Scientist: The target is an XRE-family HTH transcriptional regulator from Neobacillus, possibly just one domain: MTEAKKDTYIGTGLRRLRKERGWTQEELAGKSKLEPRTIQKLESNENTPTLNTICSLAESFEMEHWEFLKNIKDEMVYRYAEKKHPKS

The starting nanobody is: QVQLQESGGGLVQAGESLRLSCAASGGTLSNYILGWFRQAPGKEREFVASILWSGGSTYAMDFVKGRFTISRDNSKNTLYLQMNSLKPEDTAVYYCAAVDIYDTDDSAELYSYWGQGTQVTVSS

Here is the predicted structure of the unmutated complex.
Amino acid sequence: MTEAKKDTYIGTGLRRLRKERGWTQEELAGKSKLEPRTIQKLESNENTPTLNTICSLAESFEMEHWEFLKNIKDEMVYRYAEKKHPKS
Amino acid sequence: QVQLQESGGGLVQAGESLRLSCAASGGTLSNYILGWFRQAPGKEREFVASILWSGGSTYAMDFVKGRFTISRDNSKNTLYLQMNSLKPEDTAVYYCAAVDIYDTDDSAELYSYWGQGTQVTVSS
Repeated sequence: MTEAKKDTYIGTGLRRLRKERGWTQEELAGKSKLEPRTIQKLESNENTPTLNTICSLAESFEMEHWEFLKNIKDEMVYRYAEKKHPKS
Repeated sequence: QVQLQESGGGLVQAGESLRLSCAASGGTLSNYILGWFRQAPGKEREFVASILWSGGSTYAMDFVKGRFTISRDNSKNTLYLQMNSLKPEDTAVYYCAAVDIYDTDDSAELYSYWGQGTQVTVSS
């Protein structure tokens, strides 16, 4: 078994849910009380979300966080992080 | 690659109903969201309603909830918008549009494919 940590990304599912509602990224940012750049990085799979971010996004879609995660589960992207990657 | 053509627009009286159709061709829709947008003269194009093609889940804006219903017929590759209780403020060109939910093309803002539009005019 490897010891490498797996980063989890939500961008594909987040983009789908936003587009289903006809929202721009700026509109989603406003509804979730996140910065537009945060939405951009989440949707491009550049950042992993915190639990608080997931809860804020879920509220924007009128979902509980477990419903949000269940909705997008098949669209999540997983990548290994290097075990010795130093903090910046 | 997806081609969209709207029909069913026209002139109606306030309170009447109209059904718009959008024929889709040129590809498989299974990974697509299809939707209706509208644009009144001098205003920005605005989202009206959408349907996730494979699962059939729908979303509609509050300003049309209870009055407009989006639906589809998979066998005909056709999207519909049933518009009831029409008001003069619903007057606009209505556009059918589509987006592949898994395509990460960096050029797409909202939807990637658009029809030419159909005029709906509601007189008081």

Where does it sit?

Colleague: On the target's helical stretch from Thr12 to Arg21 and the following loop, Gly22 to Thr24. Numbering is sequential along each chain, with no antibody scheme. Every structure and binding effect here is a computational prediction, not a measurement.

Scientist: What does the nanobody mutation pair Tyr102Phe+Glu109Met do?

Colleague: It is predicted to be neutral, so the start remains the running best. In CDR3, Phe102 rests on target Thr12 as tyrosine does, suggesting the hydroxyl matters little. Neither residue at 109 makes steady contact.

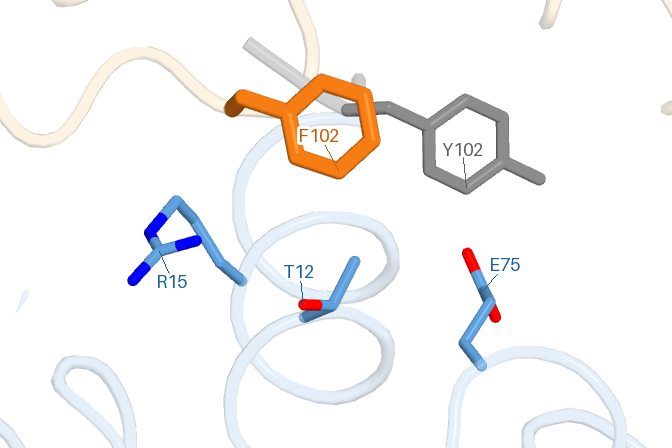
Tyr102Phe near target Thr12, Arg15 and Glu75, with the old side chain gray, the new orange and target residues blue. Each close-up shows one of several predicted models, with close polar atoms joined by dashes; the description keeps to bonds found in a majority of the models.

Scientist: And Glu109Thr+Leu110Ile?

Colleague: Predicted affinity holds level, and neither is kept. Leu110 lies against target Trp23 and Thr24, whereas isoleucine only grazes that loop. Binder Asp100 gains a backbone hydrogen bond to target Lys19, perhaps compensating.

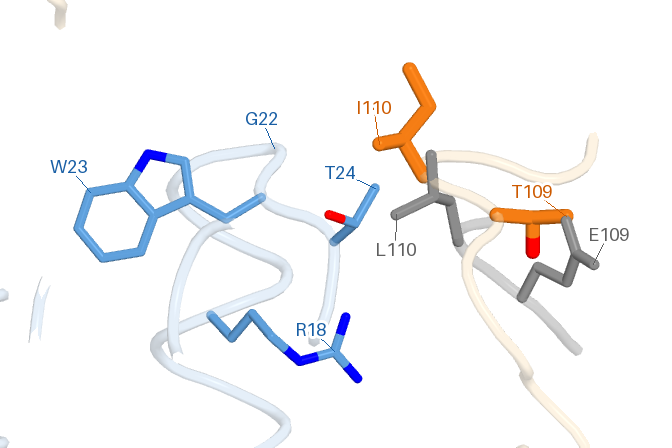
Leu110Ile and Glu109Thr by target Gly22, Trp23 and Thr24.

Scientist: What about Tyr102Ser+Leu110Pro?

Colleague: Predicted affinity rises sharply, making this the running best. Ser102 gives up target Thr12, while Pro110 settles against Gly22 and Thr24. Binder Tyr111 now also leans on target Lys19. Proline may stiffen CDR3 in a useful shape, but the mutations' contributions cannot be separated.

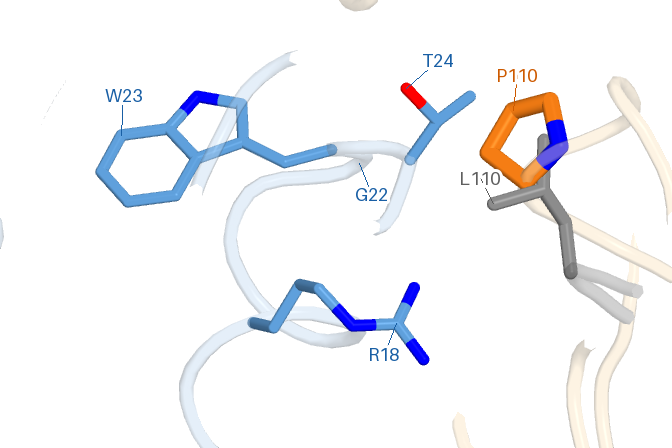
Leu110Pro beside target Gly22, Trp23 and Thr24.

Scientist: How does Ser50Arg+Tyr111Trp fare?

Colleague: It is predicted to be severely damaging and is dropped. Ser50 in CDR2 and Tyr111 normally hydrogen-bond to the backbone of target Glu20 and Lys19, respectively. Larger replacements may not fit, though the variant has no reliable pose to check.

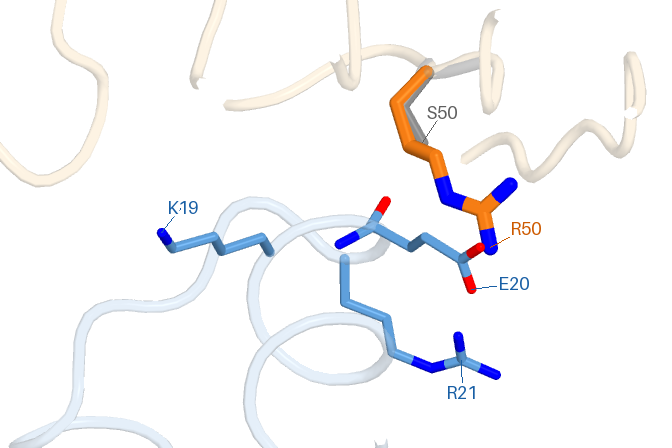
Ser50Arg laid onto the earlier pose, near target Lys19, Glu20 and Arg21.

Scientist: Ile33Asp+Thr104Gln?

Colleague: The modelled interaction gets much weaker, so the running best stands. Ile33 in CDR1 lies against target Lys19 and Glu20, while Thr104 only brushes Arg15. Burying a carboxylate beside Glu20 could be costly, but the variant's placement is uncertain.

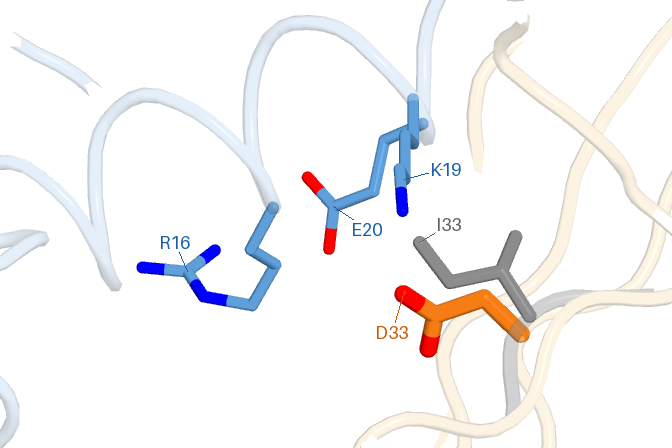
Ile33Asp laid onto the earlier pose, by target Arg16, Lys19 and Glu20.

Scientist: What happens with Gly55Arg+Ile101Tyr?

Colleague: This is expected to be a stronger binder and becomes the running best. Arg55 gives CDR2 a salt bridge to target Glu75, despite nearby Arg16. Tyr101 keeps isoleucine's contact with target Arg16, adds Thr12 and makes a backbone hydrogen bond with Arg15. Either mutation could help.

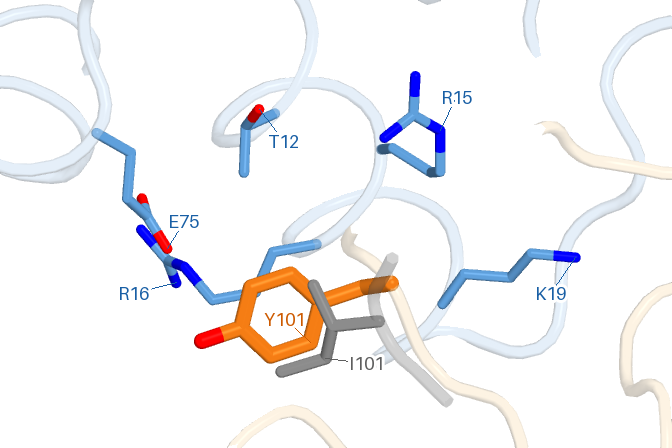
Ile101Tyr among target Thr12, Arg15, Arg16 and Glu75.

Scientist: And Ile33Tyr+Ser102His?

Colleague: Both are predicted to be tolerated, but neither is kept. Tyr33 covers target Arg16, Lys19 and Glu20 just as isoleucine does, so a ring apparently fits. His102, like serine, only skims the target.

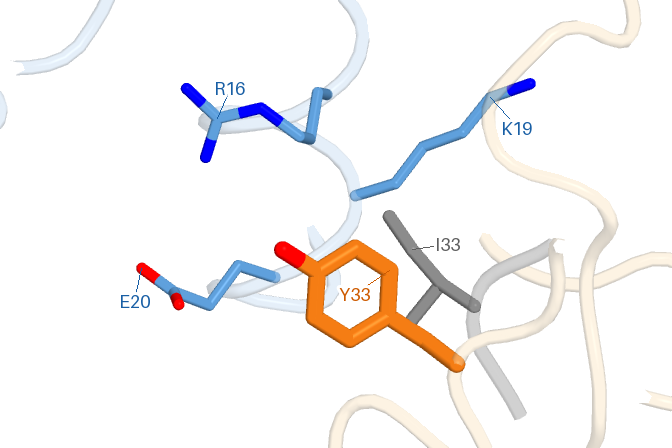
Ile33Tyr against target Arg16, Lys19 and Glu20.

Scientist: What of Tyr59Ala+Asp103Gly?

Colleague: Predicted affinity falls steeply, and the pair is discarded. Alanine loses the contact between CDR2's Tyr59 and target Arg21. Gly103 preserves the backbone hydrogen bond to target Arg15, but might loosen CDR3.

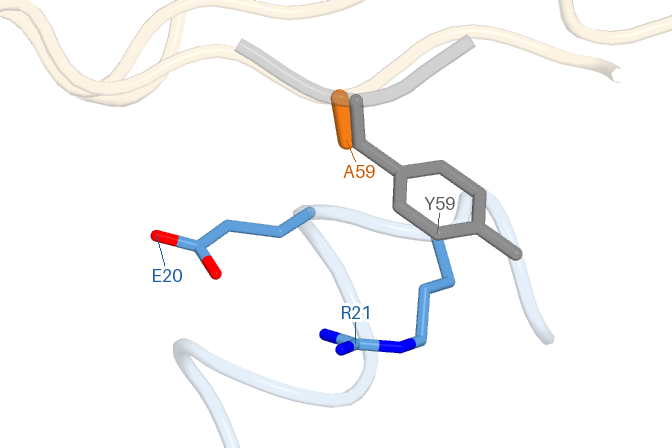
Tyr59Ala near target Glu20 and Arg21.

Scientist: Glu109Asp+Tyr111Arg?

Colleague: That is predicted to be highly deleterious and is set aside, with no trustworthy pose. Glu109 hardly meets the target, whereas Tyr111 both hydrogen-bonds to and rests on target Lys19. Replacing that ring with a positive charge is the likelier problem.

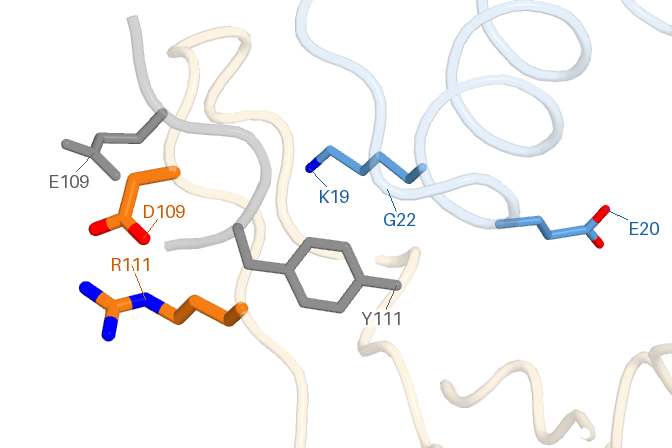
Tyr111Arg and Glu109Asp near target Lys19, Glu20 and Gly22.

Scientist: How about Asp105Ile+Ala108Tyr?

Colleague: The modelled interaction is about unchanged, as is the running best. Position 105 still makes no steady contact, and Tyr108 merely brushes target Thr24 and Glu26. The added bulk seems to find little to grip.

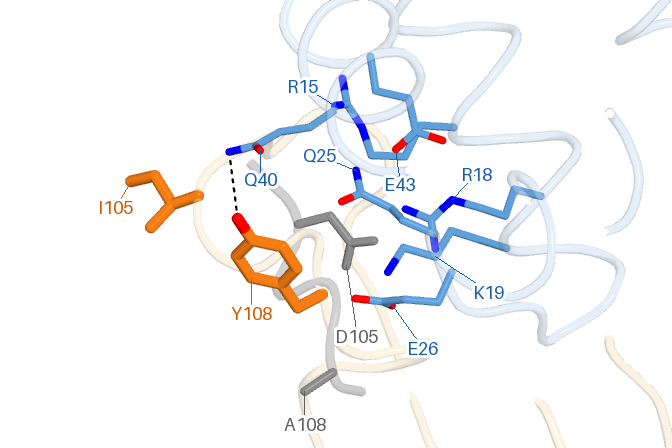
Ala108Tyr and Asp105Ile near target Arg15, Gln25 and Glu26.

Scientist: And Tyr101Ala+Asp105Trp?

Colleague: A much weaker binder is expected, so neither stays. Alanine loses the ring's contacts with target Thr12 and Arg16, and binder Pro110 loses its backbone hydrogen bond to Lys19. Trp105 only grazes target Gln25, apparently offering little in return.

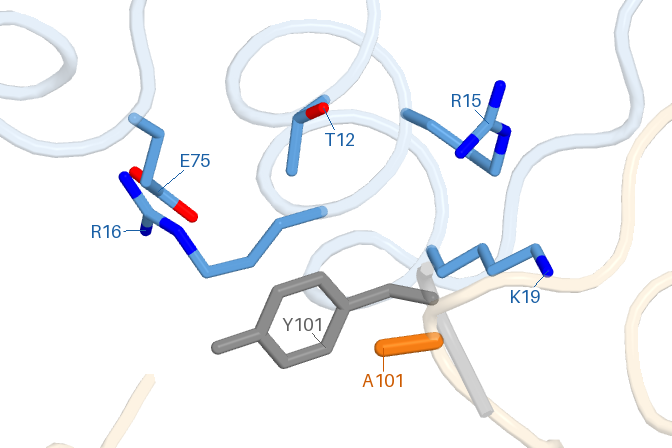
Tyr101Ala by target Thr12, Arg15 and Arg16.

Scientist: What does Tyr101Arg+Ser107Arg give?

Colleague: A large fall in predicted affinity, leaving the running best in place. Arg101 forms a salt bridge with target Glu75, and Arg107 hydrogen-bonds to Gln40. However, Arg101 loses target Thr12 and puts positive charge against Arg16, which may outweigh those gains.

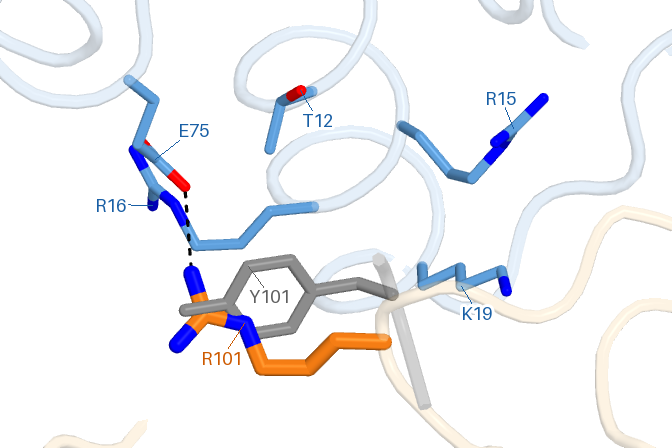
Tyr101Arg near target Thr12, Arg16 and Glu75.

Scientist: Asp105Tyr+Ser112Asp?

Colleague: The pair is predicted to be beneficial and joins the running best. Tyr105 gains a backbone hydrogen bond with target Arg15, and neighbouring Asp106 now forms a salt bridge to that arginine. Position 112 stays out of contact. The gain may come from CDR3 seating differently.

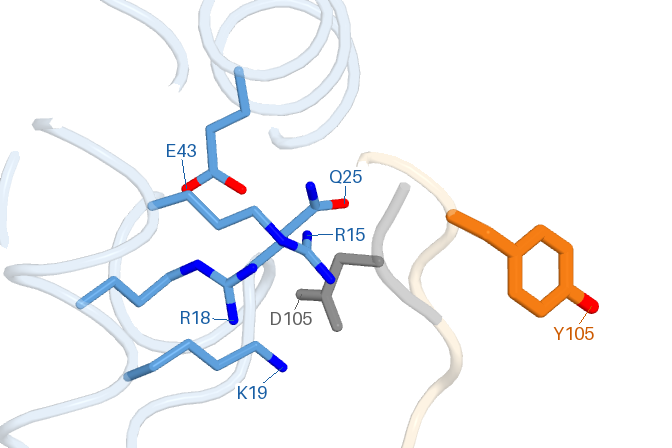
Asp105Tyr near target Arg15, Arg18 and Gln25.

Scientist: What about Tyr101Phe+Asp106Tyr?

Colleague: The modelled interaction gets weaker, and both are dropped. Phe101 keeps tyrosine's contacts. Tyr106 trades salt bridges with target Arg15, Arg18 and Lys19 for a hydrogen bond to Glu26, probably a poor exchange at such a positive patch. Binder Arg55 also loses its salt bridge.

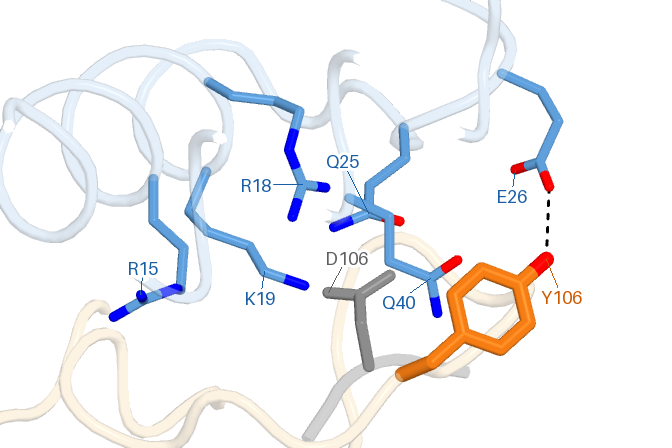
Asp106Tyr by target Arg15, Arg18, Lys19 and Glu26.

Scientist: And Tyr59Thr+Tyr101Phe?

Colleague: That is predicted to be neutral and is not adopted. Phe101 again preserves the contacts, which points to Asp106Tyr as the previous design's problem. Thr59 leans on target Glu20 instead of Arg21, so 59 apparently needs no ring.

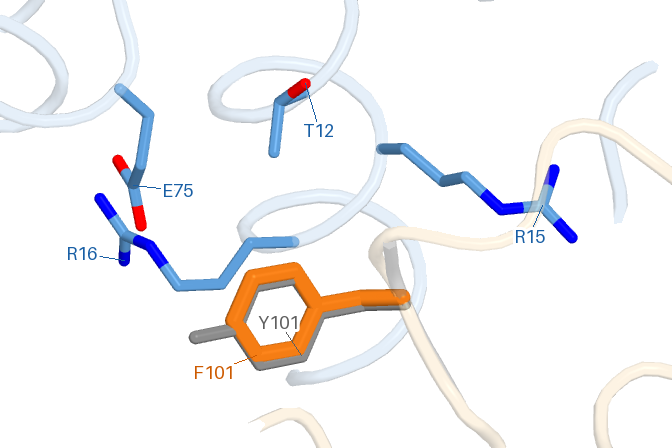
Tyr101Phe beside target Thr12, Arg15 and Arg16.

Scientist: How does Arg55Tyr+Asp100Phe do?

Colleague: Predicted affinity drops heavily, so the running best holds. Neither new ring engages the target steadily, and the salt bridge from 55 to target Glu75 disappears. Asp100 has little contact to lose, though it might support CDR3's shape.

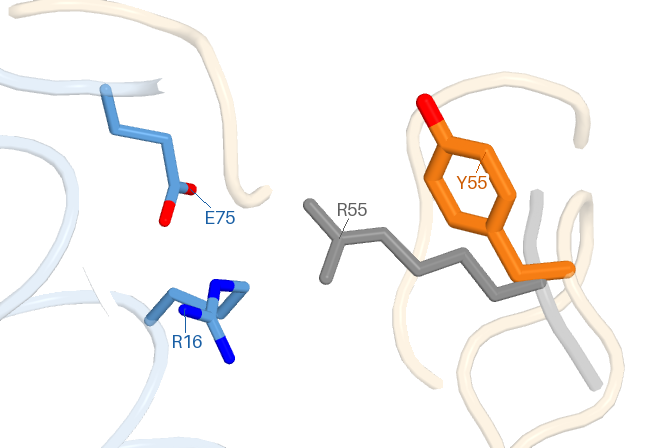
Arg55Tyr near target Arg16 and Glu75.

Scientist: Tyr101Val+Tyr105Arg?

Colleague: It is predicted to be very damaging and goes no further. Valine retains target Arg16 but misses Thr12. Arg105 loses the backbone hydrogen bond to target Arg15, and binder Asp106 loses its salt bridge there. Positive charge may be unwelcome beside that arginine.

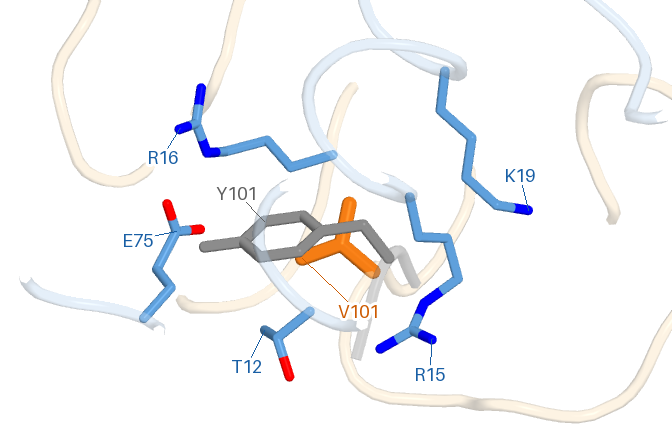
Tyr101Val by target Thr12, Arg15 and Arg16.

Scientist: What about Ser30Thr+Asn31Asp?

Colleague: Predicted affinity rises, giving a new running best. Neither CDR1 position had steady contact before. Now Asp31 forms a salt bridge with target Arg79, and Thr30 brushes Tyr78 and Lys87. Binder Arg55 also meets target Tyr78, and Tyr101 hydrogen-bonds to Glu75 and Arg79. A firmer hold on this second helix plausibly explains the gain.

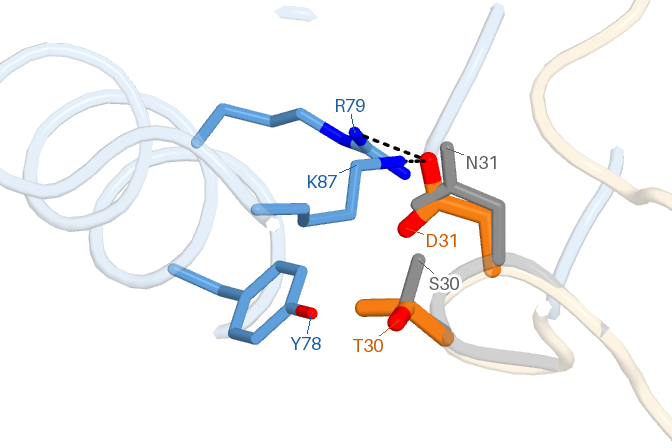
Asn31Asp and Ser30Thr near target Tyr78, Arg79 and Lys87, with the old binder laid onto the new pose.

Scientist: And Tyr101Ile+Pro110Leu?

Colleague: Restoring these starting residues is expected to give a far weaker binder, so they are rejected. Ile101 keeps only target Arg16, Leu110 loses Gly22, and the salt bridge from binder Asp31 goes. The tyrosine seems to link both helices, though either reversal could contribute.

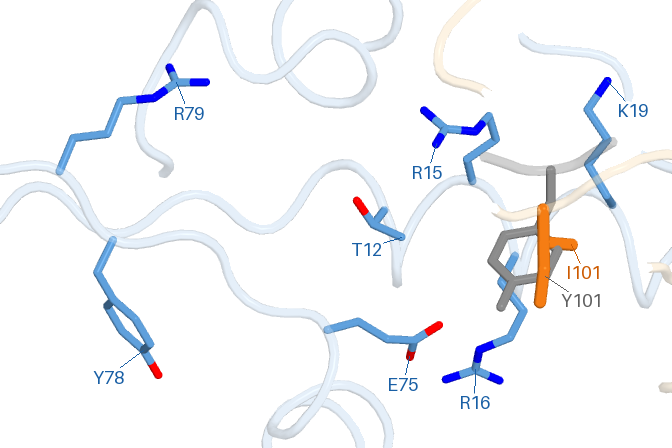
Tyr101Ile among target Thr12, Arg16, Glu75 and Arg79.

Scientist: Which design comes out best overall?

Colleague: The one carrying Ser30Thr+Asn31Asp+Gly55Arg+Ile101Tyr+Tyr102Ser+Asp105Tyr+Leu110Pro+Ser112Asp, with a confidently modelled interface and far higher predicted affinity than the start: QVQLQESGGGLVQAGESLRLSCAASGGTLTDYILGWFRQAPGKEREFVASILWSRGSTYAMDFVKGRFTISRDNSKNTLYLQMNSLKPEDTAVYYCAAVDYSDTYDSAEPYDYWGQGTQVTVSS

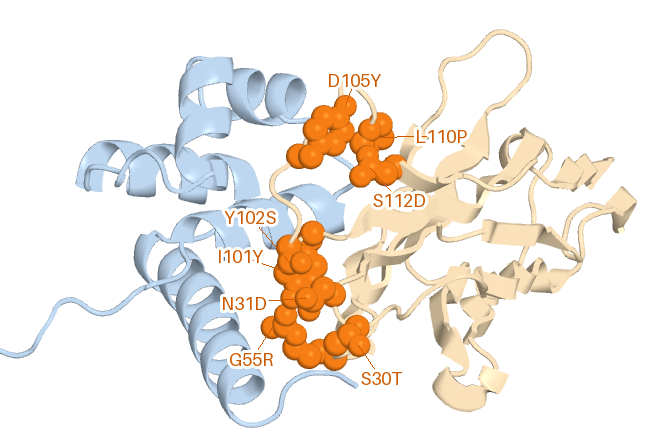
The final complex, with the target pale blue, the binder pale orange and side chains differing from the start as orange spheres.

Scientist: So what does this target want?

Colleague: The predictions favor an aromatic ring at binder 101 against target Thr12 and Arg16, with tyrosine also reaching Glu75 and Arg79. They favor complementary charges: Asp106 for target Arg15, Arg18 and Lys19, Asp31 for Arg79, and Arg55 for Glu75. Around target Lys19 to Thr24, they favor isoleucine or tyrosine at binder 33, Pro110 against the loop, and Ser50 and Tyr111 bonding to the backbone. Tyr105 appears to suit the approach to target Arg15.

Since mutations come in pairs, individual blame is tentative. Still, the predictions argue against small or aliphatic residues at 101, arginine at 101, 105 or 111, extra bulk at 50, an acid at 33, and giving up the salt bridges from 55 and 106.